# Shaping an antibody against a bacterial HMA domain

The target, a bacterial HMA domain-containing protein: MMVKKTFVISDMHCANCVMRLEGLEDDLPGIRYIQGSYHRQTLEVEFDETQLSEEQLRAAIARLGYTAQT

The starting antibody Fv: VH: EVQLVESGGGLVQPGRSLRLSCAASGFTLSDKAMHWVRQAPGKGLEWVSGISSRGGEADYADSVKGRFTISRDNAKNSLYLQMNSLRAEDTALYYCAKLYGLLGIRGVATAYWGQGTLVTVSS VL: DIQMTQSPSSLSASVGDRVTITCRASQSISDFLNWFQHKPGKAPKLLIYGASNLQSGVPSRFSGSGSGTDFTLTISSLQPEDFATYYCQQEHGSSPITFGQGTKLEIK

Folding the sequences together gives this model.
Amino acid sequence: MMVKKTFVISDMHCANCVMRLEGLEDDLPGIRYIQGSYHRQTLEVEFDETQLSEEQLRAAIARLGYTAQT
Amino acid sequence: EVQLVESGGGLVQPGRSLRLSCAASGFTLSDKAMHWVRQAPGKGLEWVSGISSRGGEADYADSVKGRFTISRDNAKNSLYLQMNSLRAEDTALYYCAKLYGLLGIRGVATAYWGQGTLVTVSS
Amino acid sequence: DIQMTQSPSSLSASVGDRVTITCRASQSISDFLNWFQHKPGKAPKLLIYGASNLQSGVPSRFSGSGSGTDFTLTISSLQPEDFATYYCQQEHGSSPITFGQGTKLEIK
Repeated sequence: MMVKKTFVISDMHCANCVMRLEGLEDDLPGIRYIQGSYHRQTLEVEFDETQLSEEQLRAAIARLGYTAQT
Repeated sequence: EVQLVESGGGLVQPGRSLRLSCAASGFTLSDKAMHWVRQAPGKGLEWVSGISSRGGEADYADSVKGRFTISRDNAKNSLYLQMNSLRAEDTALYYCAKLYGLLGIRGVATAYWGQGTLVTVSS
Repeated sequence: DIQMTQSPSSLSASVGDRVTITCRASQSISDFLNWFQHKPGKAPKLLIYGASNLQSGVPSRFSGSGSGTDFTLTISSLQPEDFATYYCQQEHGSSPITFGQGTKLEIK
């Protein structure tokens, strides 16, 4: 089942930050769409829940050194 | 087969402009951040610029900031580097590259580089 | 920007030798460090990603270690095809991507 989630990431503040977070598509299974905006401080992700949980996605964001608001 | 093919290099005088192109095949460029990396003669690799998967965010090395512009046309599966106000120190082999996700959770990172296109800036 | 300093700048070694190349970051980069092999006339090739993860298709004689500021690439038993220039590359935080200056590995 495909889920769309928008994460608020207040410490994503540069173009390099966006590129690094969008690179999660290469690291994680089941991501169909990912787009960051440091102007809005959002990361929009569409993913398959059977391959990737929201918990796993939040853990990966944290592993890259960013904080997704709960 | 995944391919990145750079073009548009050549010999130009200082102060002139060049536009480099990178055509991708075998994968969809629109999902990937893309980069330009260069190697000056006898020197190491230097990152020049990167652009986000949708083209909304870009960054540049200090040495080219204000002179170079990275762009992409996802409909044409292509990446570009507009190089203005060229200097002798911009002489290099310019690579187009898709670099990697860092976490390795899939167990296979993917990285693609082109063959490079040579830019020579000389009087 | 985060500077990456490789050591040594060049190295002569024989087939069968154990080779160690080091890379130091000017500030902590956690484990966001990659190693590339670059041969003349060819595109750079990824060997190690995330400091210690072996890229698919890369021989197991290559390994990486380290975190923070100090990183090591090791070739456990040097082969003829391993003579090349090796680069470390960081991709951390808000920093632009930067490469080390390279280590040229030559046949003795």

Heavy and light chain residues carry the prefixes H: and L:, target residues have none, and numbering runs sequentially along each chain. All structures and binding effects here are computed, and only experiments could confirm them.

The site centres on a helix running from N16, M19 and R20 to the acidic E22, E25, D26 and D27. It is flanked by a strand bearing Y33 and Q35 and a second helix bearing R63 and L64. Each variant is made from, and compared with, the template: the best design so far.

## The L3 and H2 loops

S to K at position L:94 is predicted to be neutral, so the template stays. The serine rests against C14 and hydrogen-bonds to N16 through its backbone. Lysine instead reaches Y66 and the G65 backbone, apparently an even trade.

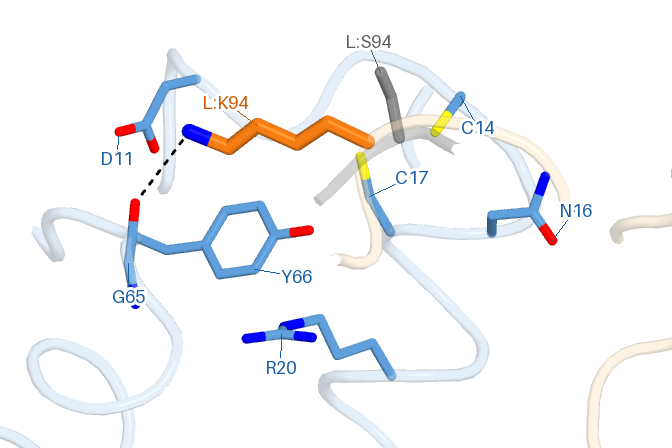
S to K at position L:94, with the old side chain gray, the new one orange, and target residues including C14, N16, G65 and Y66 blue. The close-ups each come from a single predicted structure, whose polar contacts are dashed; some don't hold up in repeat predictions, and the text doesn't count them.

S to Y at position H:52 is predicted to weaken binding greatly and is discarded. The serine grazes V18, M19 and E22, so a ring may have no room. The variant cannot be placed reliably on the target, which leaves this a guess.

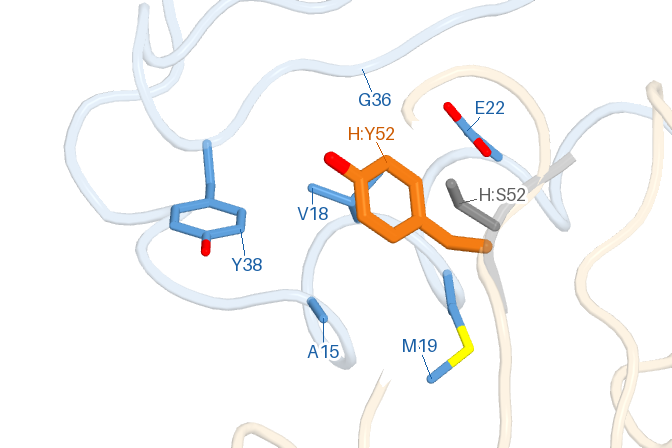
S to Y at position H:52, with V18, M19 and E22.

Combining R to S at position H:54 with I to K at position L:97 is predicted to be neutral, and neither is kept. The serine retains Q35 but loses Y33, while the lysine finds no lasting partner. The H:K32 salt bridge to D26 also disappears, without evident net cost.

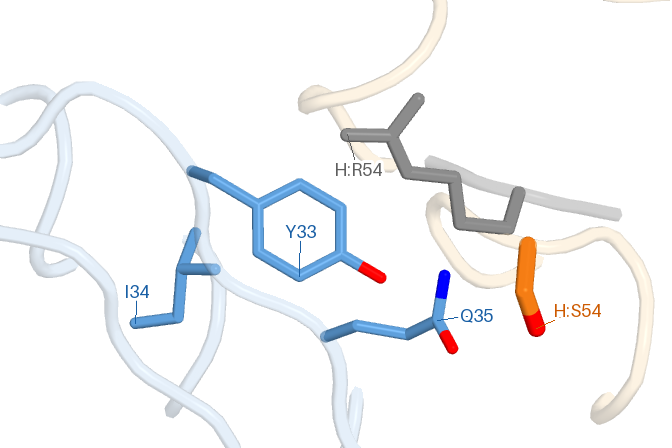
R to S at position H:54, with Y33, I34 and Q35.

R to K at position H:54 with S to R at position L:95 leaves predicted binding about level and the template unchanged. Lysine lies against Y33 and Q35 as arginine does, and the backbone hydrogen bond from L:95 moves from R20 to N16.

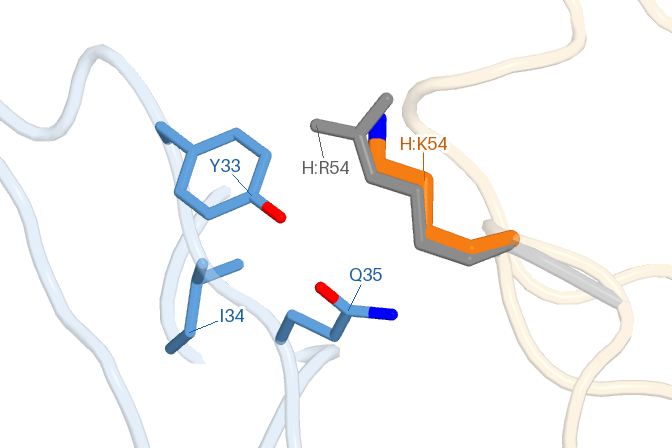
R to K at position H:54, beside Y33 and Q35.

G to L at position H:55 is predicted to boost binding, and this variant becomes the template. Glycine has no stable contact, whereas leucine covers Q35 and S37, probably burying more of the strand. Nearby, H:R54 gains a salt bridge to E25 and a hydrogen bond to the I34 backbone, and H:D31 no longer sits close to the similarly charged E25.

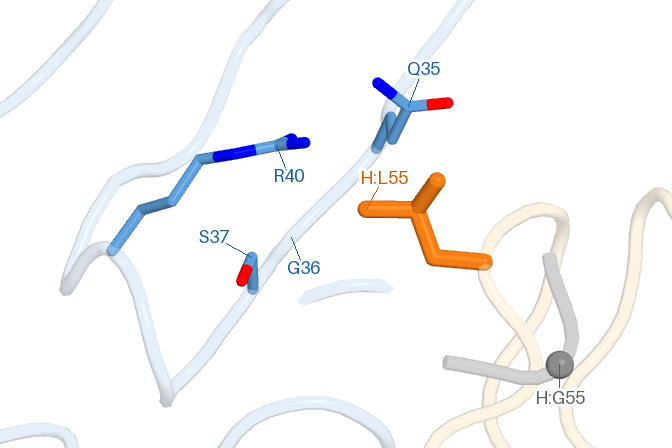
G to L at position H:55, with Q35 and S37 and the old binder overlaid on the new pose.

## The H3 loop and the acidic patch

For I to L at position H:105, the predicted effect is neutral, and isoleucine remains. Both isomers offer L28 a nonpolar surface. Leucine adds contact with D27, while H:R106 loses contact with P29.

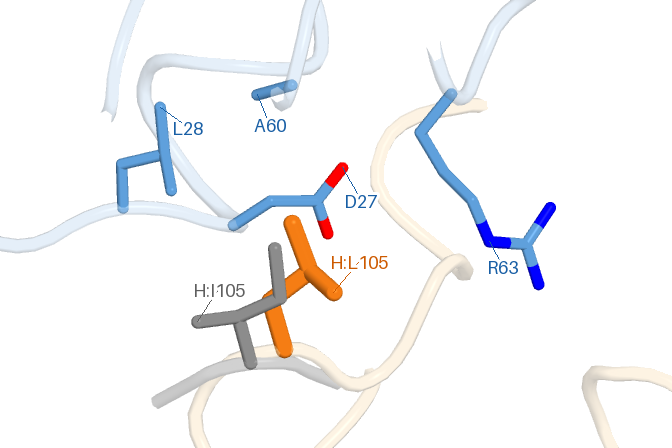
I to L at position H:105, with D27 and L28.

Y to Q at position H:100 together with T to L at position H:110 is predicted to strengthen binding, and both enter the template. Tyrosine hydrogen-bonds to N16 and leans on M19 and R20. Glutamine instead bonds to D26, whose carboxylate suits an amide donor, and H:D59 gains bonds to the backbone of A15 and N16. Neither residue at H:110 holds a target contact, but an indirect contribution cannot be excluded.

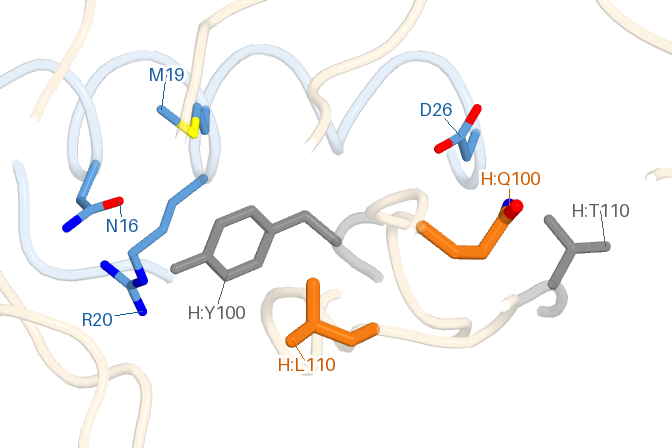
Y to Q at position H:100 and T to L at position H:110, with N16, M19, R20 and D26.

A to T at position H:58 plus L to M at position H:102 is predicted to be beneficial, and both are carried forward. Before and after, H:58 only brushes A15 and Y38, as H:102 does D27. H:S52 gains contact with M19, but H:D59 loses its bonds to the target backbone. These contacts do not readily explain the gain.

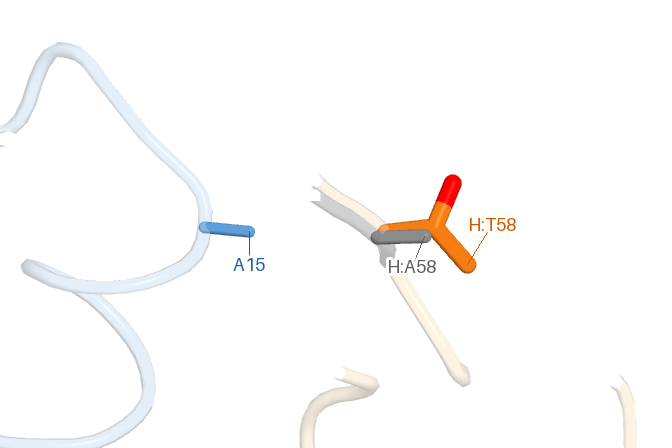
A to T at position H:58, with A15.

Q to Y at position H:100 with M to K at position H:102 is predicted to diminish binding sharply, so the template stands. Tyrosine gives up the D26 hydrogen bond, and lysine, despite its charge, forms no salt bridge with D27. The H:I105 backbone bond to D27 and the L:D31 salt bridge to R63 also vanish. These losses plausibly explain the drop, though neither substitution can be blamed alone.

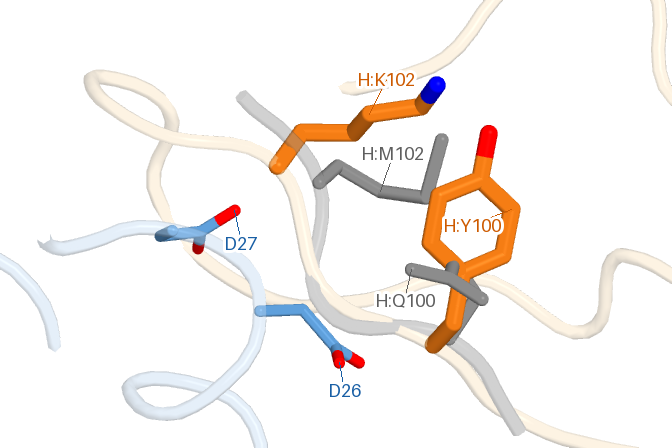
Q to Y at position H:100 and M to K at position H:102, with D26 and D27.

## Around R63 and L64

F to W at position L:32 with S to G at position L:94 is predicted to be neutral and is not adopted. The larger ring keeps R20 and L64 and adds R63, while L:94 stays marginal near C14. Phenylalanine seems to supply enough aromatic surface already.

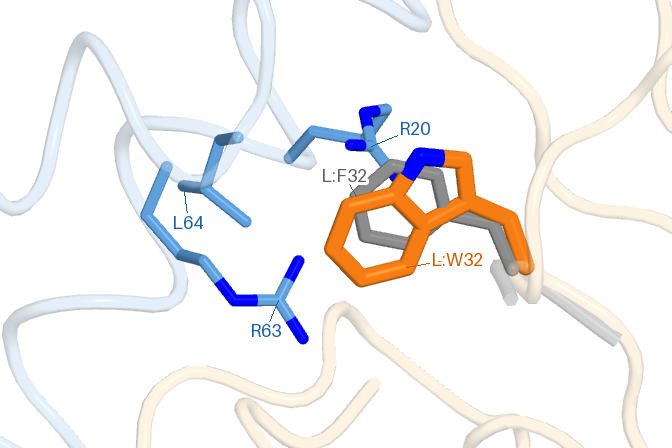
F to W at position L:32, with R20, R63 and L64.

R to H at position H:106 makes little predicted difference, and arginine stays. Histidine, usually uncharged, removes a positive charge from beside R63 but only skims it and D27. The H:I105 backbone gains a bond to R63. The apparent repulsion therefore may cost little.

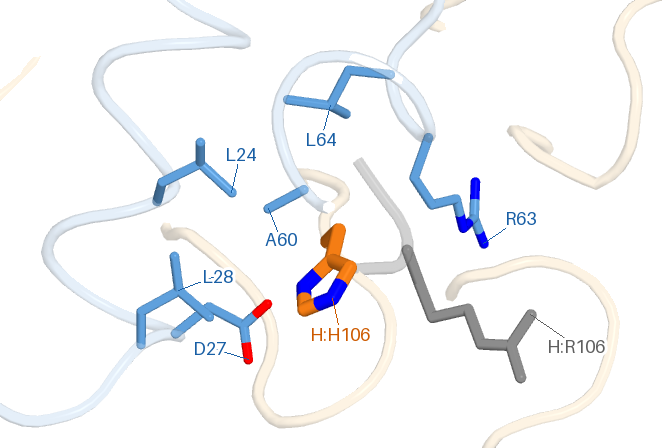
R to H at position H:106, with D27 and R63.

With I to T at position H:105 and S to G at position L:94, the variant is expected to bind about as well as the template, which is retained. Threonine loses L24 and L28 but keeps A60, R63, L64 and the backbone bond to D27. Its hydroxyl adds a bond to D27, perhaps repaying the lost nonpolar contact. The glycine stays peripheral.

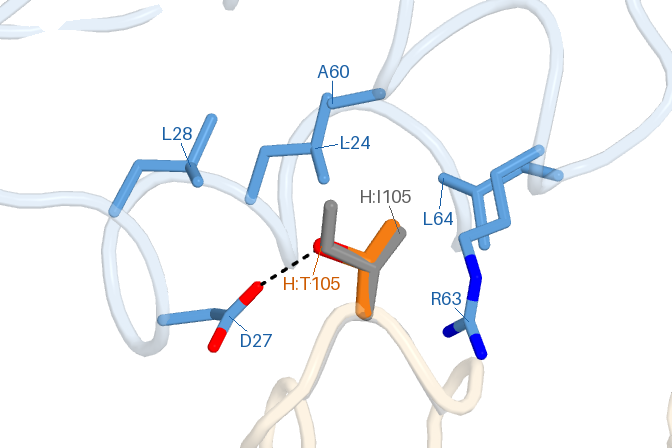
I to T at position H:105, with L24, D27, L28, A60, R63 and L64.

G to V at position H:107 has a neutral predicted effect and is set aside. Glycine scarcely reaches L64, and valine only grazes it and R63. The loop seems to exchange comparable contacts: the H:I105 backbone switches from D27 to R63, while the H:R106 backbone takes over D27.

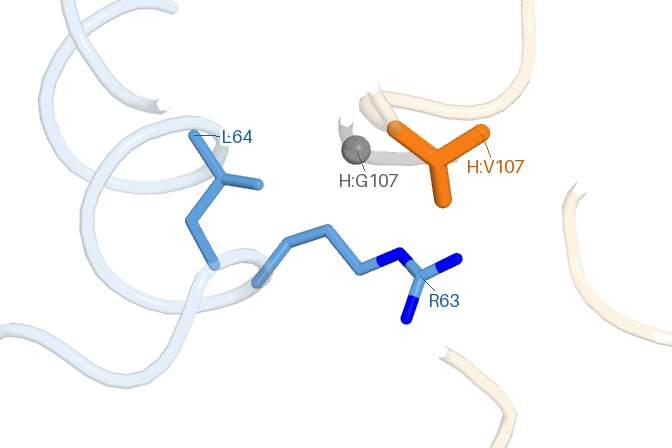
G to V at position H:107, with R63 and L64.

## The H2 loop between helix and strand

S to P at position H:52 is predicted to be deleterious, so serine remains. Proline still meets V18 and M19, but H:R54 loses its E25 salt bridge while gaining contact with Y33. Proline's constrained backbone may shift the loop.

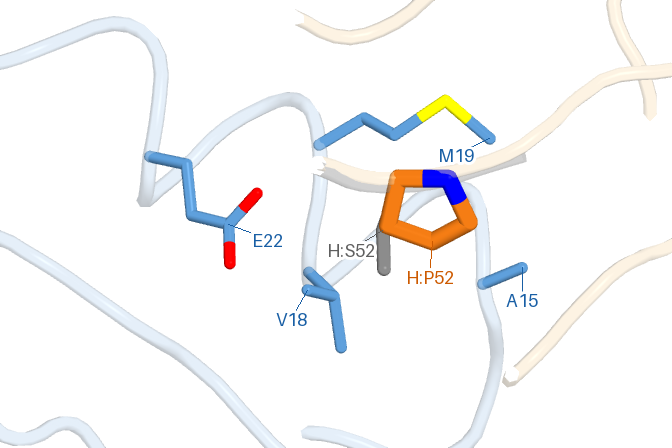
S to P at position H:52, with V18, M19 and E22.

For R to Y at position H:54 with L to E at position H:55, the predicted effect is negative, and both are dropped. Tyrosine lies against Y33 and Q35 but cannot form the salt bridge with E25. Glutamate hardly engages Q35 or R40, whereas leucine sits against Q35. Either loss could matter.

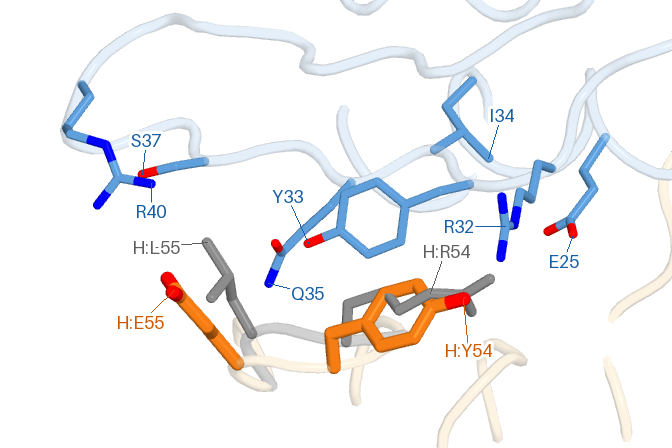
R to Y at position H:54 and L to E at position H:55, with E25, Y33, Q35 and R40.

The variant with R to K at position H:54 and Q to P at position H:100 is expected to be a weaker binder and is not kept. Lysine contacts Y33 and Q35 but misses E25, proline cannot donate a hydrogen bond to D26, and H:H35 and H:S52 lose M19. The same lysine appears in an earlier neutral pair, but that template lacks the E25 bridge, so the cost cannot be assigned to proline alone.

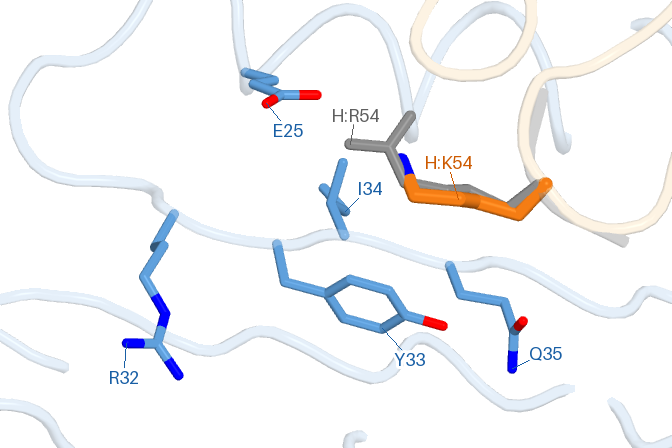
R to K at position H:54, with E25, Y33 and Q35.

## The whole interface

The best design overall carries G to L at position H:55, A to T at position H:58, Y to Q at position H:100, L to M at position H:102 and T to L at position H:110. It is expected to be a much stronger binder than the starting antibody.

Its sequence: VH: EVQLVESGGGLVQPGRSLRLSCAASGFTLSDKAMHWVRQAPGKGLEWVSGISSRLGETDYADSVKGRFTISRDNAKNSLYLQMNSLRAEDTALYYCAKLQGMLGIRGVALAYWGQGTLVTVSS VL: DIQMTQSPSSLSASVGDRVTITCRASQSISDFLNWFQHKPGKAPKLLIYGASNLQSGVPSRFSGSGSGTDFTLTISSLQPEDFATYYCQQEHGSSPITFGQGTKLEIK

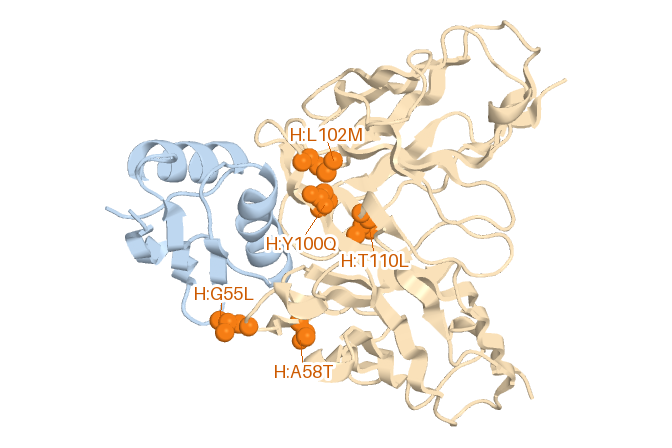
The final complex, with the target pale blue, the binder pale orange and the side chains that differ from the start as orange spheres.

The predictions favor hydrogen-bond donors and well-placed positive charges along the acidic patch: H:S53 at E22, H:R54 at E25, H:K32 and H:Q100 at D26, and the H3 backbone at D27. Acidic L:E91 and L:D31 pair with R20 and R63. Nonpolar side chains complete the modelled interface, with H:A33 and H:L99 on M19, H:I105 and L:F32 on L64, and H:L55 on Q35. Only that leucine's predicted benefit is isolated, since the other gains come in pairs.

The predictions also favor keeping serine at H:52 and avoiding tyrosine or proline there, as well as changes that give up the E25 salt bridge or the H:100 bond to D26. The substitutions tried at L:32, L:94 and H:105 to H:107 are tolerated, but extra bulk at these positions brings no predicted gain.